The target, a putative head-tail adaptor of the phage SPP1 family from Bacillaceae (possibly one domain of the full protein): MNIGRLKHRISLIEEVQTETTNGFKQKEWVEVKKTWSDIHTYQRSKKVENDKEFEEVTIVFTLRYQTINKNHRIRYQGKDFIIQSVQDKTFEKRFLEVSASEVV

The starting binder, a 66-residue helical minibinder: SREAFFDQAYDIYDAGLSEKEKRAFLRLARRFGIELSPRILRSLRKIKTDEQVAKFLVLLFEEYAQ

The site combines a short stretch of target helix (Ile3 and Gly4), several strand residues (Lys7, Arg9, Lys33, Lys34, Thr35, Trp36, Arg64 and Phe95) and the loop residues Asn2, Leu6 and Arg94. It is rich in positive charge, with greasy patches around Ile3, Leu6 and Trp36. The binder meets it with two helices. On helix 1, Glu3 forms a salt bridge with Arg94, Asp7 and Asp11 pair with Arg64, Phe6 rests on Ile3, and Tyr10 lies among Ile3, Leu6, Trp36 and Arg64. Further along, Asp14 reaches Thr35, Trp36 and Arg64. On helix 4, Asp50 forms a salt bridge with Arg9, while Val53, Ala54 and Phe61 add packing. All structures and effects described here come from a structure prediction model; no one has measured binding.

The first mutation is Val58Pro, on helix 4 of the binder. Val58 sits near the target's Gly4 and Lys7 but makes only slight contact with them. The mutant is predicted to bind better, and it becomes the incumbent. Pro58 now packs against Lys7. Proline is usually a risky choice within a helix, but here its compact nonpolar ring probably gives the lysine's aliphatic portion a firmer surface to rest on.

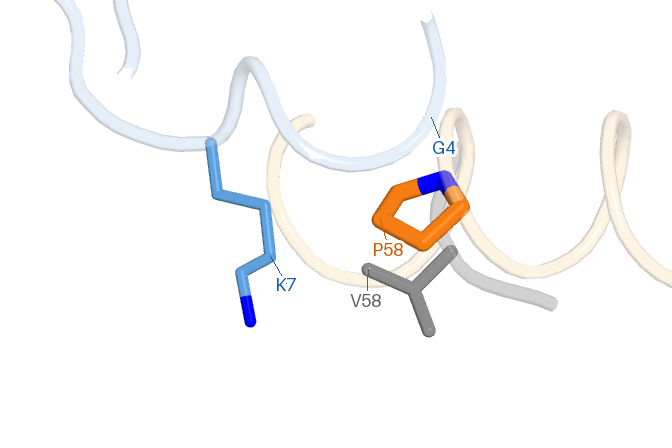
Val58Pro on the binder, with the old side chain in gray, the new one in orange and target residues Gly4 and Lys7 in blue. In every panel, a dashed line is a polar contact in that particular model; only those that persist from model to model count as bonds in the text.

Next comes a double mutant of helix 1, Tyr10Arg/Asp11Trp. In the incumbent, Tyr10 packs on Ile3, Leu6, Trp36 and Arg64 and its side chain hydrogen-bonds to the backbone of Ile3 and Leu6; Asp11 holds a salt bridge with Arg64. The pair is computed to be highly unfavorable, and the incumbent stands. The model no longer places the binder with confidence, so there are no new contacts to interpret. One likely factor is charge: an arginine arrives beside Arg64 just as an aspartate that paired with it disappears.

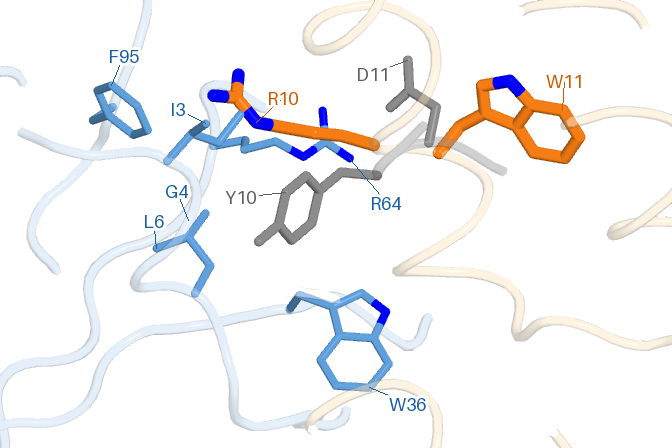
Tyr10Arg/Asp11Trp laid onto the earlier design's pose, near target residues Ile3, Leu6, Trp36 and Arg64.

Asp14Leu tests a polar position at the far end of the same helix. Asp14 forms a salt bridge with Arg64, hydrogen-bonds to Thr35 and to the backbone of Trp36, and uses its own backbone to hydrogen-bond to Arg9. Predicted affinity decreases sharply, and the mutation is dropped. Again no trustworthy pose emerges. Leucine is similar in bulk but has neither charge nor hydrogen-bonding groups, which probably leaves the polar and positive surroundings unsatisfied.

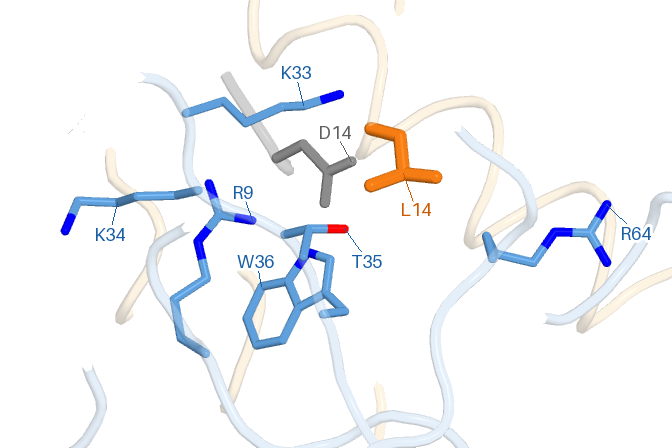
Asp14Leu near target residues Arg9, Lys33, Thr35, Trp36 and Arg64.

The neighboring mutation is Tyr13Asp. Tyr13's one listed contact is a hydrogen bond from its backbone to Trp36. This mutant is a far poorer predicted binder, and the incumbent is kept. The binding pose becomes uncertain. Since any residue has a backbone that could in principle make that hydrogen bond, the contacts do not explain so large a loss.

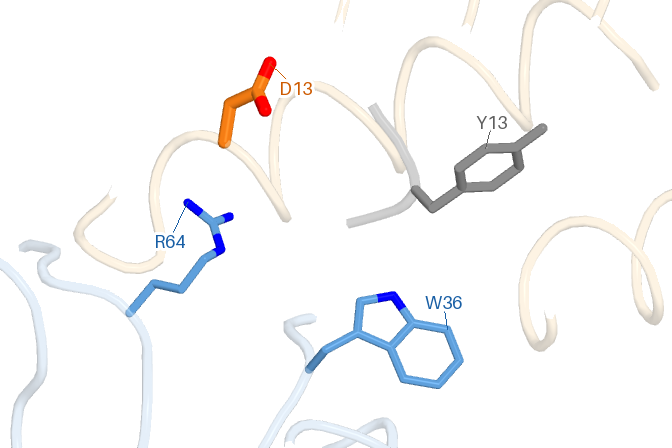
Tyr13Asp laid onto the earlier design's pose, near target residues Trp36 and Arg64.

Tyr13 is changed again in Glu3Val/Tyr13Ile, this time to a nonpolar residue. Its partner mutation replaces Glu3, which forms a salt bridge with Arg94. Predicted binding is much weaker, so neither mutation is carried forward. The model finds no reliable placement here either. Valine cannot pair with Arg94, a plausible part of the loss, but the two effects cannot be separated.

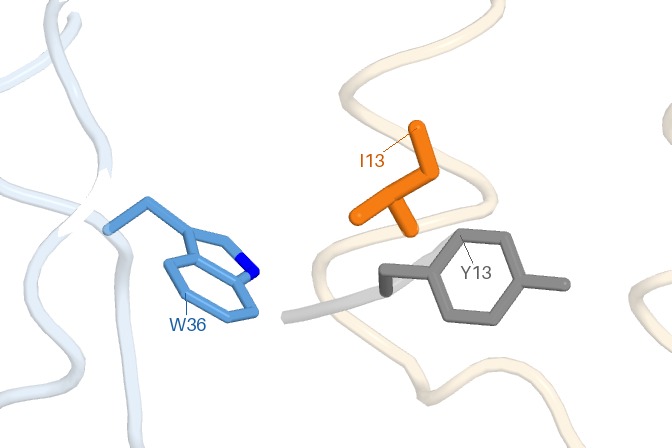
Tyr13Ile, from the Glu3Val/Tyr13Ile mutant, near target residue Trp36.

Asp7Glu/Tyr10Trp makes two seemingly conservative changes. Asp7 pairs with Arg64, and glutamate keeps its charge; Tyr10 is the aromatic residue seated among Ile3, Leu6, Trp36 and Arg64, and tryptophan keeps the aromaticity. Even so, the double mutant is predicted to bind far worse, leaving the incumbent in place. With the pose lost, the cause must be guessed: both new side chains are larger, and this closely packed stretch may have no room for them.

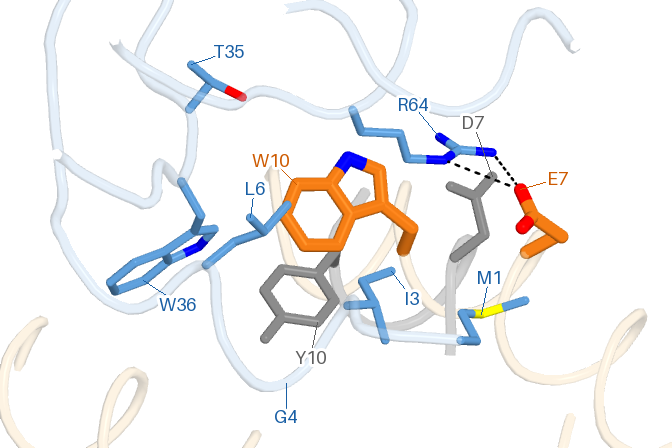
Asp7Glu/Tyr10Trp near target residues Ile3, Leu6, Trp36 and Arg64.

The same two positions take quite different residues in Asp7Lys/Tyr10Ile. At stake, as before, are the Asp7 salt bridge with Arg64 and Tyr10's packing and hydrogen bonds. The combination is computed to be strongly unfavorable and is set aside. No dependable interface forms. Lysine puts a positive charge where a negative one faced Arg64, so repulsion is a reasonable suspect, though losing the tyrosine may matter as well.

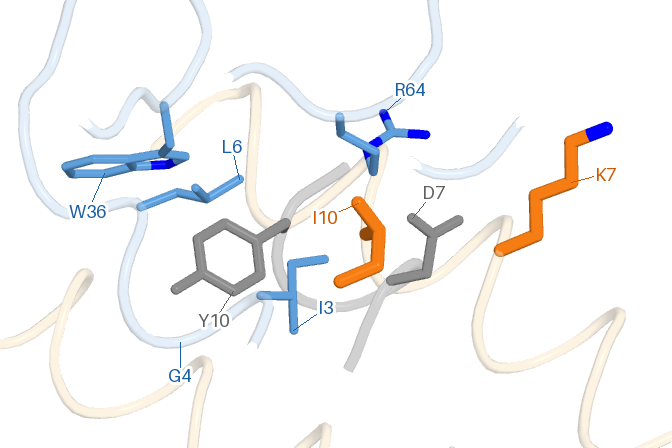
Asp7Lys/Tyr10Ile near target residues Ile3, Leu6, Trp36 and Arg64.

Phe6Met/Asp11Trp pairs a change at Phe6, which packs on Ile3, with a second look at tryptophan in place of Asp11, the partner of Arg64. Predicted affinity falls by a wide margin, and the incumbent remains. The model again cannot settle on a pose. Tryptophan is bulky and uncharged, so it cannot replace the salt bridge; how much the methionine contributes is unknown.

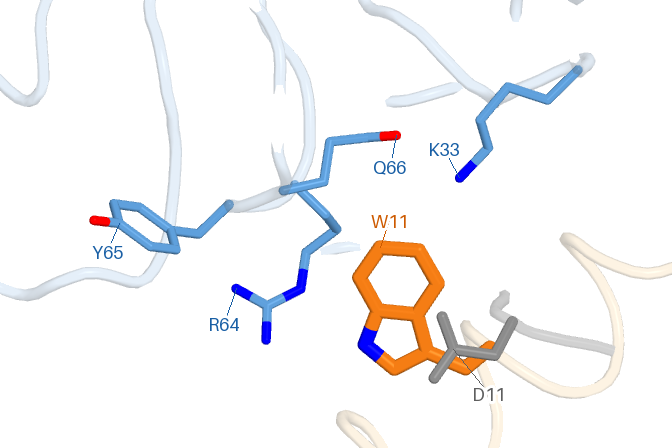
Asp11Trp, from the Phe6Met/Asp11Trp mutant, near target residues Lys33, Arg64, Tyr65 and Gln66.

Phe6Met returns with a different partner in Phe6Met/Tyr10Phe. Phenylalanine differs from tyrosine only in lacking the hydroxyl group, which lets Tyr10 hydrogen-bond to the backbone of Ile3 and Leu6. The mutant is a poorer predicted binder, though not drastically so, and it is not adopted. The pose survives: Phe10 still packs on Ile3, Leu6, Trp36 and Arg64, but the hydrogen bonds are gone, and Met6 makes only light contact with Ile3. Both losses probably count, in unknown proportion.

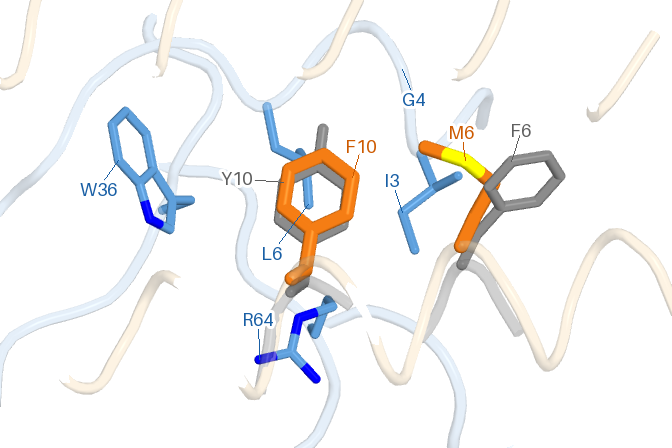
Phe6Met/Tyr10Phe near target residues Ile3, Leu6, Trp36 and Arg64.

Asp7Met/Ala15Glu removes the charge that pairs with Arg64 and adds one at position 15, where alanine lies loosely near Arg9. Predicted binding is stronger, and this double mutant becomes the new incumbent. Met7 packs on Ile3, Arg64, Arg94 and Phe95, a broader contact than the single salt bridge it replaces. Glu15 still makes only slight contact with Arg9. Methionine's long nonpolar side chain is the likelier source of the gain, but the mutations were not tested apart.

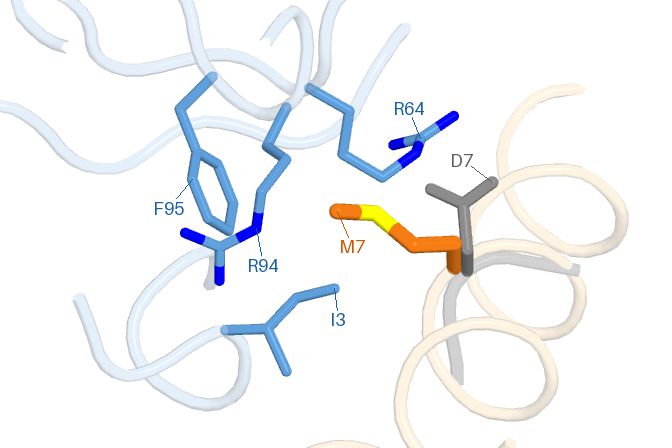
Asp7Met, from the Asp7Met/Ala15Glu mutant, near target residues Ile3, Arg64, Arg94 and Phe95.

Both of those positions change again in Met7Glu/Glu15Asn. Met7 now packs on four target residues, while Glu15 lies loosely by Arg9. The mutant is predicted to bind worse, so Met7 and Glu15 stay. Glu7 only grazes Ile3, Arg64 and Arg94 and no longer reaches Phe95; Asn15 remains as peripheral as Glu15 was. The lost nonpolar packing at position 7 is the probable reason, since a charged side chain suits Ile3 and Phe95 poorly.

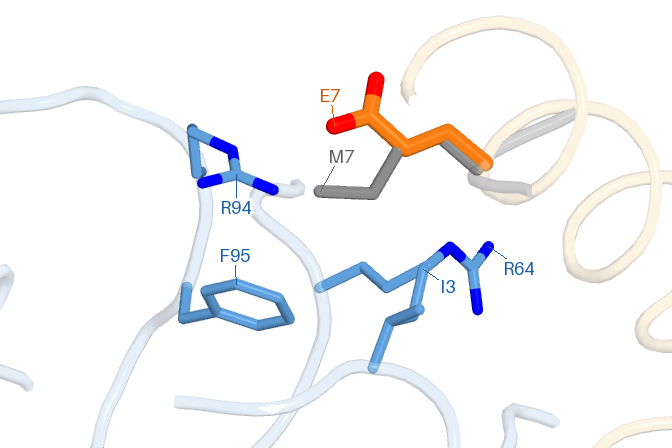
Met7Glu, from the Met7Glu/Glu15Asn mutant, near target residues Ile3, Arg64, Arg94 and Phe95.

On helix 4, Asp50Tyr replaces a residue that packs on Arg9 and Trp36 and forms a salt bridge with Arg9. The mutation is computed to be unfavorable, and Asp50 is retained. Tyr50 still packs on both residues and gains a hydrogen bond to Arg9, but without the charge pair. Elsewhere, Asp14 loses its hydrogen bond to the backbone of Trp36 and Ala54 its packing on Lys7. The larger neutral side chain seems a poor exchange for the negative charge.

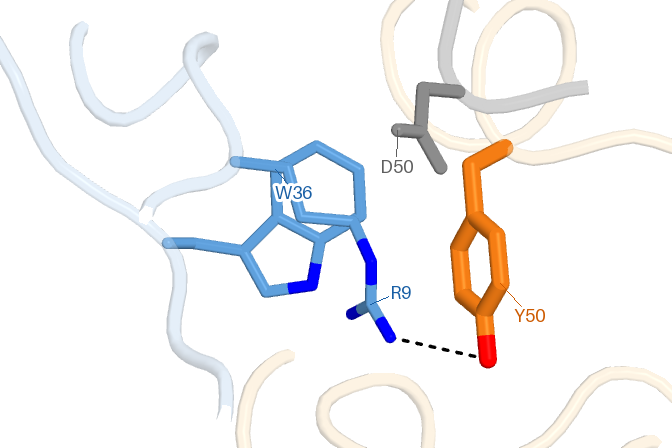
Asp50Tyr near target residues Arg9 and Trp36.

Asp11Glu, made alone, keeps the negative charge that pairs with Arg64 and lengthens the side chain. Predicted affinity decreases, and the incumbent holds. Glu11 comes only loosely near Arg64, and the salt bridge is no longer seen. Charge alone is apparently not enough here; the shorter side chain seems to fit better.

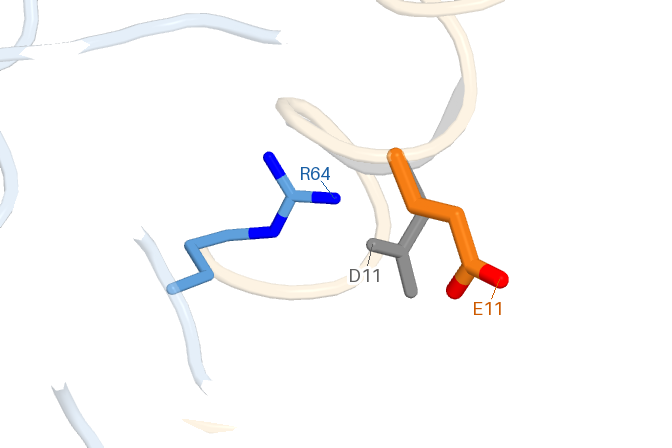
Asp11Glu near target residue Arg64.

Glu21Gln/Phe61Val joins a residue with no steady target contact, Glu21 on helix 2, to Phe61 on helix 4, which packs on Asn2, Ile3 and Gly4. The result is a much better predicted binder, and it takes over as the incumbent. Val61 keeps the packing on Ile3 and Gly4 but gives up Asn2, while the backbone of Tyr13 gains a hydrogen bond to Arg9. The smaller side chain may allow a closer fit, yet so large a gain is not fully explained by the contacts, and Gln21's share is unknown.

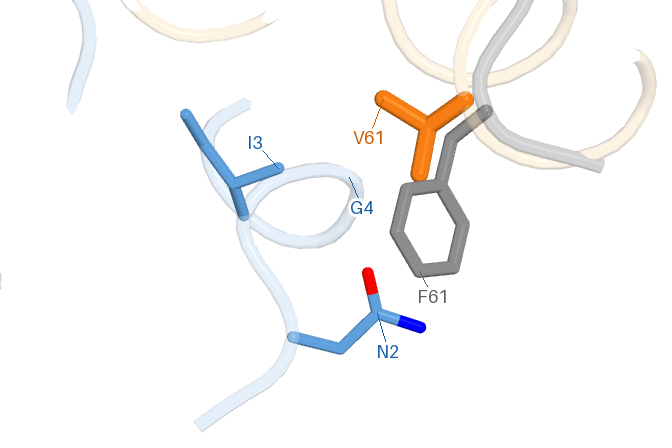
Phe61Val, from the Glu21Gln/Phe61Val mutant, near target residues Asn2, Ile3 and Gly4.

Asp14Tyr/Leu57Phe puts aromatic residues on both helices. In the incumbent, Asp14 forms salt bridges with Lys33 and Arg64 and hydrogen-bonds to Thr35 and the backbone of Trp36, while Leu57 packs on Trp36. The double mutant is predicted to bind far worse and is rejected. Its pose cannot be trusted. Losing a negative charge between two positive residues is a likely contributor; the part played by Phe57 is unclear.

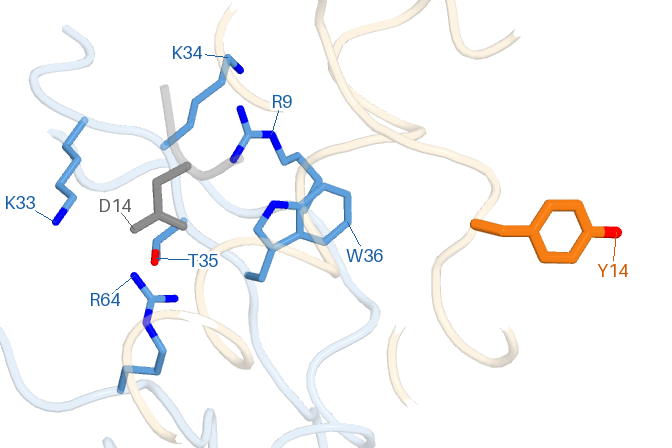
Asp14Tyr, from the Asp14Tyr/Leu57Phe mutant, laid onto the earlier design's pose near target residues Arg9, Lys33, Thr35, Trp36 and Arg64.

Pro58Asp revisits the site of the first mutation, where Pro58 now packs on both Gly4 and Lys7. Predicted binding is weaker, and the proline stays. Asp58 makes no steady contact with the target, and Tyr13's backbone hydrogen bond to Arg9 is also lost. An aspartate might be expected to attract Lys7, but no salt bridge appears; the lost nonpolar packing probably matters more.

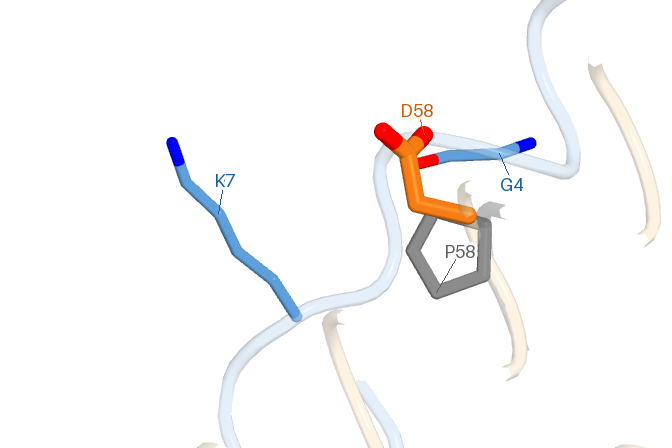
Pro58Asp near target residues Gly4 and Lys7.

Tyr10Leu tests position 10 by itself. Tyr10 packs on Ile3, Leu6, Trp36 and Arg64, and its side chain hydrogen-bonds to the backbone of Ile3. The mutant is a poorer predicted binder, and the incumbent is unchanged. Leu10 packs on Ile3 and Phe95 only. Tyr13 picks up contacts with Leu6 and Trp36, but Met7 loses its packing on Ile3 and Arg64. Leucine has neither the aromatic ring nor the hydroxyl group, and the new contacts evidently do not compensate.

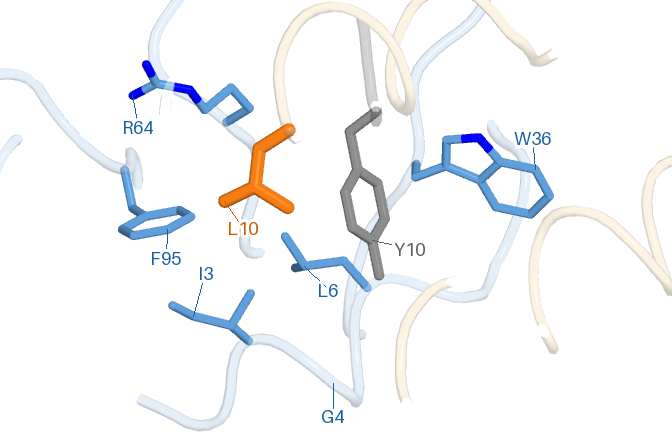
Tyr10Leu near target residues Ile3, Leu6, Trp36, Arg64 and Phe95.

The best design overall is therefore the Glu21Gln/Phe61Val mutant, which also carries Val58Pro, Asp7Met and Ala15Glu. It is a far better predicted binder than the starting design: SREAFFMQAYDIYDEGLSEKQKRAFLRLARRFGIELSPRILRSLRKIKTDEQVAKFLPLLVEEYAQ

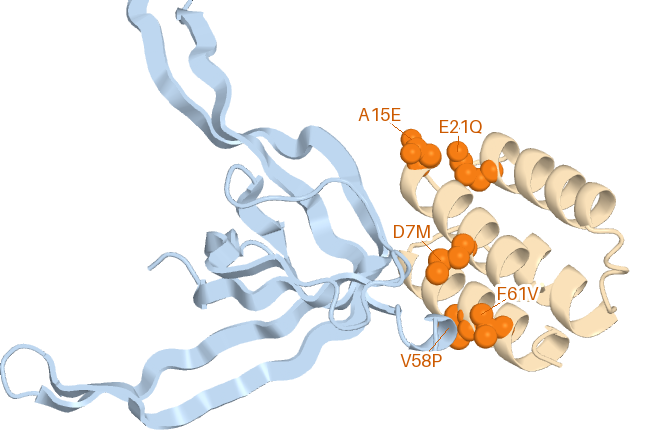
The whole final complex, with the target in pale blue, the binder in pale orange and the side chains that differ from the start as orange spheres.

For this target, the predictions favor a helix 1 that mixes nonpolar and acidic side chains. Position 10 wants tyrosine: leucine alone is worse, and every other replacement fails in combination with a second mutation. Position 7 appears to want a long nonpolar side chain that reaches Ile3 and Phe95, though methionine was tested only alongside changes at position 15. Positions 11 and 14 want aspartate, facing Arg64 and, at 14, also Lys33 and Thr35; even glutamate is worse at 11. Tyrosine is also best kept at 13, for reasons the contacts leave open. Glu3 and Phe6 look worth keeping, but they were changed only in pairs.

On helix 4, aspartate at 50 suits Arg9, and a compact nonpolar residue at 58, proline best of those tried, suits Gly4 and Lys7. Valine at 61 is promising, with its credit shared with Gln21. What to avoid is adding positive charge near Arg64, trading the aspartates at 11, 14 and 50 for neutral side chains, and assuming that a larger side chain will bring a better fit.